# A helical minibinder for a Treponema AraC effector-binding domain

## The starting design

The starting design was a 92-residue helical minibinder directed at an AraC effector-binding domain-containing protein from an unclassified Treponema. All structures and binding outcomes described here came from computation, not experiment.

Target sequence: MKPFEISEAEFPEETVLSIRTKDSLGAIGKHIGGLFAMAASKGLKPAGPVFAVYYEKPVNPSSVDYSIYLPVEGNAEELDKHEDFGGEHCLKLRVKGSYSRFTEAYAALEAEFAKRKLEMAGPPREVYVRGPIFGFLTFIPTMITDIYFPIKG

Starting binder sequence: NSTENLTPEEHQFILKLLIQMYDMFSTIYDAVVKKGGDPKKAAKAKSLLDRLKEAIRRAKAGGPIDLDEADSIVSGNSSTLMQAIEEGARNN

Folding the sequences together gives this model.
Amino acid sequence: MKPFEISEAEFPEETVLSIRTKDSLGAIGKHIGGLFAMAASKGLKPAGPVFAVYYEKPVNPSSVDYSIYLPVEGNAEELDKHEDFGGEHCLKLRVKGSYSRFTEAYAALEAEFAKRKLEMAGPPREVYVRGPIFGFLTFIPTMITDIYFPIKG
Amino acid sequence: NSTENLTPEEHQFILKLLIQMYDMFSTIYDAVVKKGGDPKKAAKAKSLLDRLKEAIRRAKAGGPIDLDEADSIVSGNSSTLMQAIEEGARNN
Repeated sequence: MKPFEISEAEFPEETVLSIRTKDSLGAIGKHIGGLFAMAASKGLKPAGPVFAVYYEKPVNPSSVDYSIYLPVEGNAEELDKHEDFGGEHCLKLRVKGSYSRFTEAYAALEAEFAKRKLEMAGPPREVYVRGPIFGFLTFIPTMITDIYFPIKG
Repeated sequence: NSTENLTPEEHQFILKLLIQMYDMFSTIYDAVVKKGGDPKKAAKAKSLLDRLKEAIRRAKAGGPIDLDEADSIVSGNSSTLMQAIEEGARNN
């Protein structure tokens, strides 16, 4: 019925480990692994799904400016802060599946912002939510991504 | 039979995802071993990494990708390594 459901949500304030990089999108697995490795090394427990901020449209996937974040439990004093969207109102949209659906999803959020005459408070945040059950092809049809557009207050 | 249904584009896309997953799991595995976690979990994760590496090698050489096998390997590595991280957090 609706291809995308857009709702209002607050993005919670979170303690995170972070990596800021300008690198190929093909390296994203290594960077995500680096965040989990950092958590292991520091004795910190992962507390939520990885999320990313893309500071530029990834037109050329060989060199993209982005940050990756891992929420953690435990307030280690050496933790990096993530880019701050915590506690702000957002429009949220859940996407299942491939990259081509991301293009439509971003367009839907942009259209809703224009319709409601809202302005973005900062770059969008992509939260890589996995389904509660691993199924066949956990990479593609069971991928769940929540996209948050922060609203300027 | 699932291996016979992939288009060349699907094959290449899935191969790229498997490589990304290998890089991620390998990085986590190295950290878990360095911290001195449960040797049974380390051995299981290593076995799954070796299987993933072999699946990638086969696919790069133009061989088929067995989607059920890939799903099982990825899910097993994810579960094993996450448990190892959580145990390490409790222990120190």

The binder's first helix laid Met24, Thr27, Ile28 and Ala31 along the target helix spanning Gly29 to Ala37, while its Phe13 reached target Ile140. From the binder's third helix, Met82 and Ile85 met target Phe36, and Glu86 and Ala89 met target Lys45. Each variant was compared with its parent, the best design up to that point.

## The first helix and its surroundings

L18P lowered predicted affinity. Binder Leu18 had made no steady contact, whereas the proline touched target Phe139 in a shifted pose that separated binder Ala31 and Ala89 from the target. Proline lacks a backbone amide hydrogen and probably disturbed the helix.

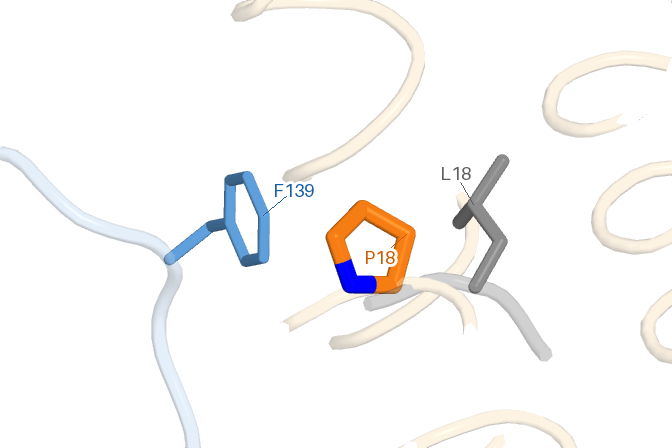
L18P is shown near target Phe139, with the old side chain gray, the new one orange and target residues blue, as in all the close-ups. In every panel, a dashed line is a polar contact in that particular model; the text follows the consensus of the predictions, so the two can differ.

Combining L17V, M21A, D23Y and T27F produced a large predicted loss, and the complex could not be modelled reliably. Of these binder positions, only Thr27 had steadily touched the target, at Gly33. Aromatic rings may have crowded that helix face, but no mutation could be singled out.

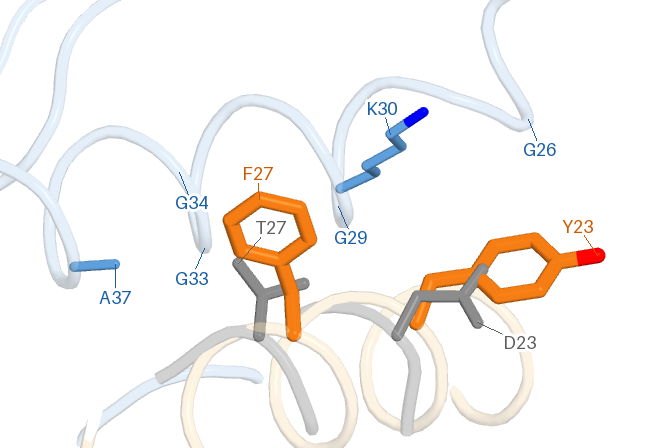
T27F and D23Y are shown with target Gly26, Gly29, Lys30, Gly33, Gly34 and Ala37.

The variant carrying F13Y, I28N, E86D and N92R scored far below the parent and likewise had no dependable placement. Binder Ile28 had rested against target Gly33 and Phe36, and Phe13 against target Ile140. Adding polar groups at these nonpolar contacts was one plausible cause.

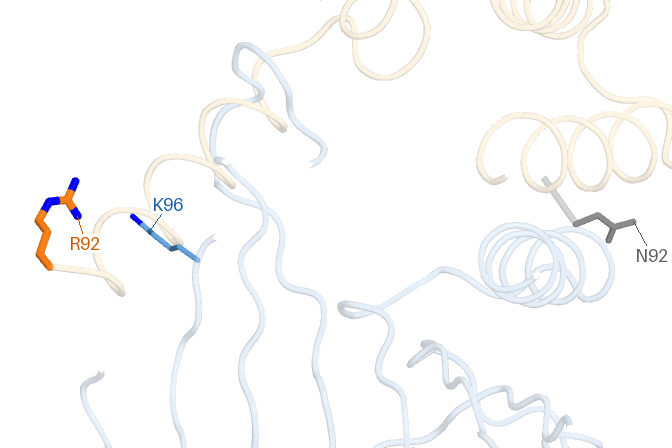
N92R is shown near target Lys96, with the variant laid onto the parent's pose.

With F13M, D23S, V74A and E86Q, the binder was predicted to bind more weakly. Its residue 13 exchanged target Ile140 for Ser98, and its residue 86 let go of target Lys45. Binder Ser23 gained target Gly29 and Lys30, and Ala74 gained target Phe136, apparently without compensating.

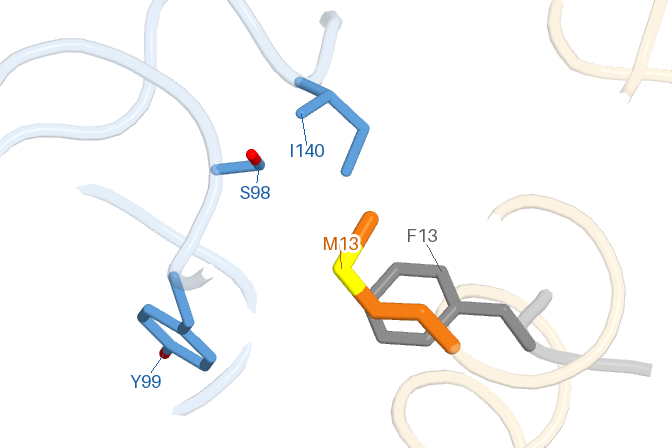
F13M is shown with target Ser98, Tyr99 and Ile140.

T27V raised predicted affinity and was carried forward. The valine kept the threonine's contact with target Gly33 and added target Lys30, while binder Phe13 picked up target Ser98. Replacing a hydroxyl with a methyl preserved the shape and probably suited the exposed glycine backbone and the lysine's aliphatic stem.

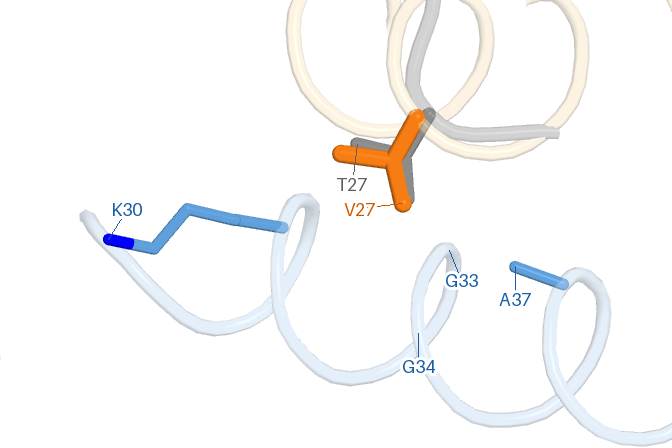
T27V is shown with target Lys30, Gly33, Gly34 and Ala37.

M24I gave a predicted loss. Binder Met24 had spanned target Gly29, Ile32, Gly33 and Ile133, but isoleucine retained only Gly29 and Ile133. In this pose, the shorter, branched side chain seemed to lack the necessary reach.

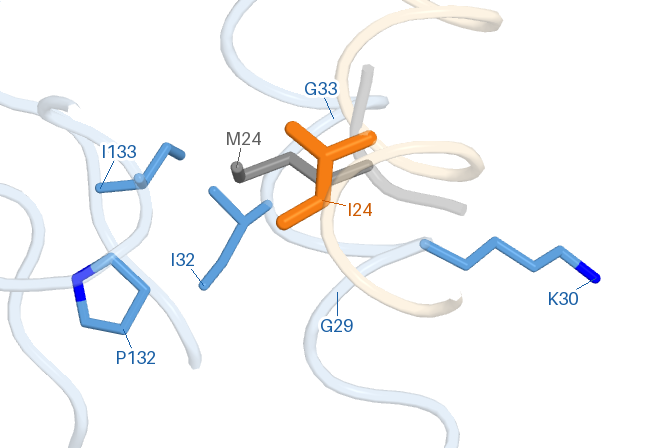
M24I is shown with target Gly29, Lys30, Ile32, Gly33, Pro132 and Ile133.

## Contacts with the target loops

Predicted affinity was lower with A89S. The serine met the same target loop as the alanine, Gly43 to Lys45, although binder Met82 lost target Pro46. The hydroxyl may have been partly buried without a partner, but the contacts offered no firm explanation.

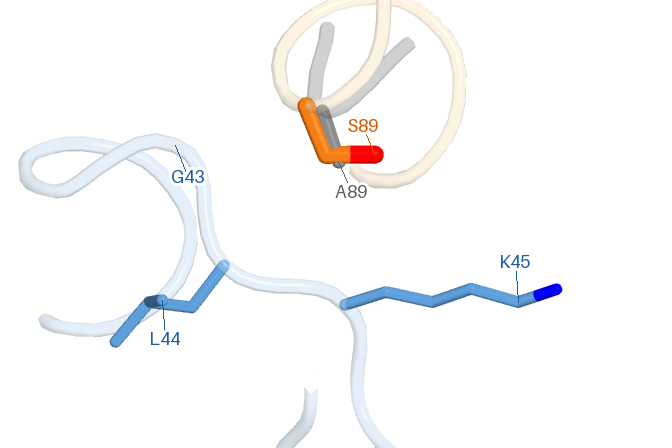
A89S is shown with target Gly43, Leu44 and Lys45.

I28M, K35G, D71W and N92T together scored below the parent. Binder Asp71 had hydrogen-bonded to the backbone of target Leu137; tryptophan lay against Leu137 and Thr138 without that bond. Binder Met28 kept its predecessor's partners, but Gly35 gave up some glancing contacts and Ile85 lost target Pro46. Both the missing bond and a glycine within a helix could have contributed.

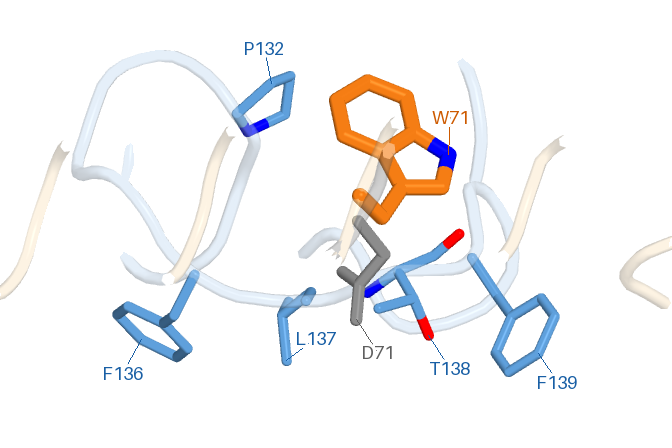
D71W is shown with target Pro132 and Phe136 through Phe139.

A variant with L17I, L18F, D23S and A31L was predicted to bind more weakly. Binder Ile17 and Phe18 settled against target Pro132 and Leu137, respectively, where the leucines had only grazed Leu137. Binder Gln20 also gained hydrogen bonds to the target backbone, while Ala89 lost target Lys45. These mostly added contacts did not account for the result.

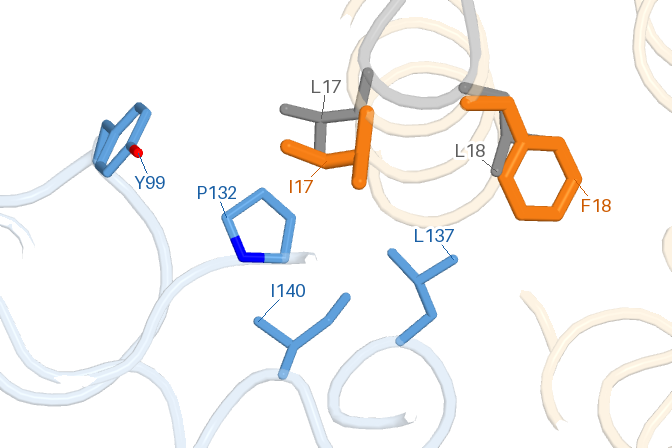
L17I and L18F are shown with target Tyr99, Pro132, Leu137 and Ile140.

L17Q brought a predicted gain and joined T27V in the parent. Like the leucine, the glutamine only brushed target Leu137, and binder Ala89 lost target Gly43 and Leu44. The contacts left the gain unexplained, though a polar side chain may have suited a partly exposed position.

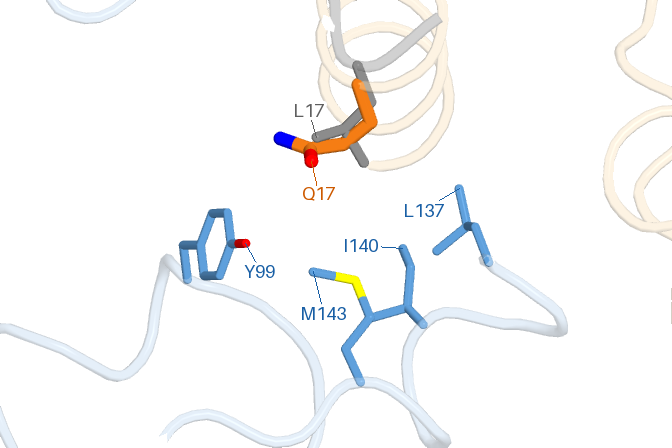
L17Q is shown with target Tyr99, Leu137, Ile140 and Met143.

For I85M, predicted affinity was lower. Methionine kept target Phe36 and Ala40 but missed Pro46, and binder Ala89 lost target Lys45. The branched isoleucine probably fitted this junction of helix and loop more snugly.

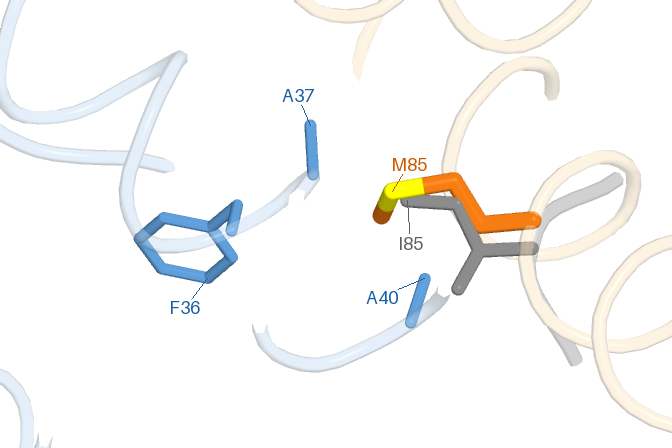
I85M is shown with target Phe36, Ala37 and Ala40, with the parent laid onto the new pose.

## The target helix and the neighboring Leu137 loop

The combination of M24I, I28V, V74D and S75A scored above the parent and replaced it. The pose shifted, and binder Ile24 now covered all of the methionine's partners plus target Phe36, while the smaller Val28 only skimmed the target helix. Binder Val74 had leaned on target Phe136; aspartate instead hydrogen-bonded to the backbone of Phe136 and Leu137, as a carboxylate can with exposed amides. Binder position 75 remained out of steady contact. No mutation could be credited individually, but since M24I alone had been a predicted loss, its fit apparently depended on the accompanying changes.

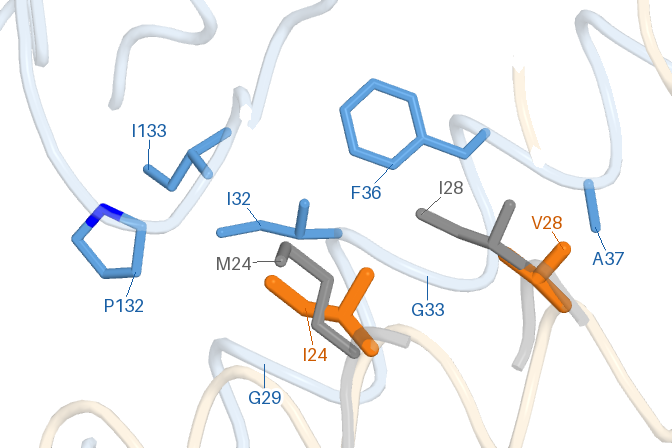
M24I and I28V are shown with target Gly29, Ile32, Gly33, Phe36, Ala37, Pro132 and Ile133.

Introducing Q20M, I24F, D74T and L81I led to a predicted loss. Binder Phe24 kept the isoleucine's partners and Met20 lay against target Gly29, Pro132 and Ile133. However, binder Thr74 lacked the aspartate's hydrogen bonds, and residue 81 left target Phe36. These lost interactions may have outweighed the added packing.

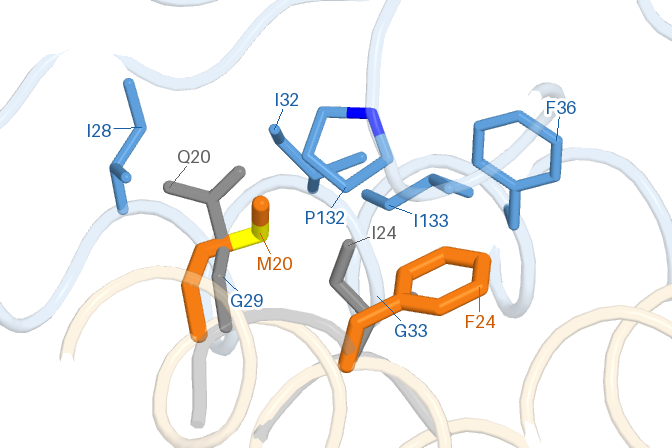
I24F and Q20M are shown with target Ile28, Gly29, Ile32, Gly33, Phe36, Pro132 and Ile133.

V27Y scored below the parent. Tyrosine extended the valine's footprint to target Gly34 and Ala37, but binder Asp23 lost target Lys30, Ile24 lost target Gly33, and Glu10 lost target Ile140. The ring probably held the helices apart where small side chains allowed a close approach.

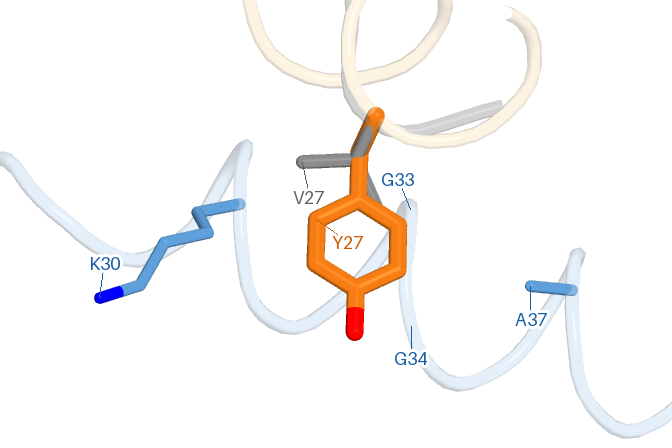
V27Y is shown with target Lys30, Gly33, Gly34 and Ala37.

V32P was predicted to bind more weakly. Binder Val32 had sat against target Ala37 and Ala40, whereas proline made no steady contact. It removed a hydrophobic contact and probably distorted the helix as well.

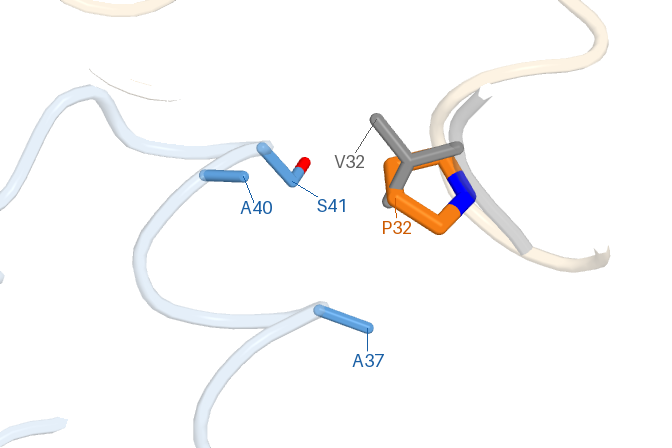
V32P is shown with target Ala37, Ala40 and Ser41.

## What the target wants from a binder

The best design carried L17Q, M24I, T27V, I28V, V74D and S75A. It scored far above the start in predicted binding, with a confidently modelled interface.

Final binder sequence: NSTENLTPEEHQFILKQLIQMYDIFSVVYDAVVKKGGDPKKAAKAKSLLDRLKEAIRRAKAGGPIDLDEADSIDAGNSSTLMQAIEEGARNN

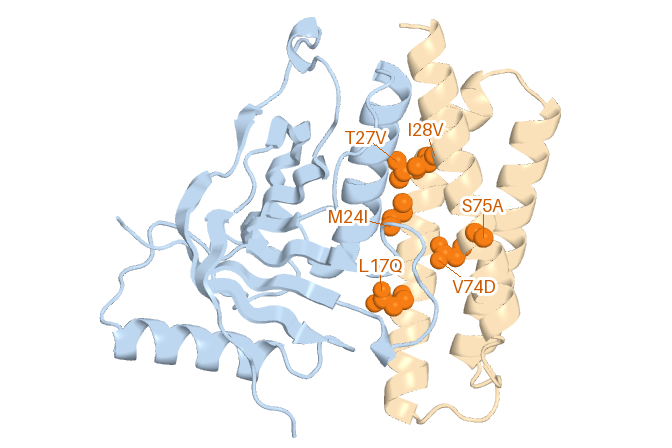
The final complex is shown with the target pale blue, the binder pale orange and the side chains that differ from the start as orange spheres.

The predictions favored compact aliphatic side chains against the target's glycine- and alanine-rich helix: valine at binder positions 27 and 32, and isoleucine at 24 when accompanied by Val28, Asp74 and Ala75. Binder Leu81 covered target Phe36, and Ile85 bridged target Ala40, Lys45 and Pro46, with alanine preferred to serine at nearby binder position 89.

Elsewhere, binder Phe13 sat among target Ser98, Tyr99, Ile140 and Met143, and glutamine was preferred to leucine at binder position 17. The backbone of target Phe136 and Leu137 appeared to want a hydrogen-bond acceptor such as binder Asp74, although that mutation was never isolated.

The predictions argued against proline in the binder's first helix, aromatic bulk at its position 27, and methionine at its position 85. Extra contacts at one site did not ensure a predicted gain, particularly when established ones were lost elsewhere.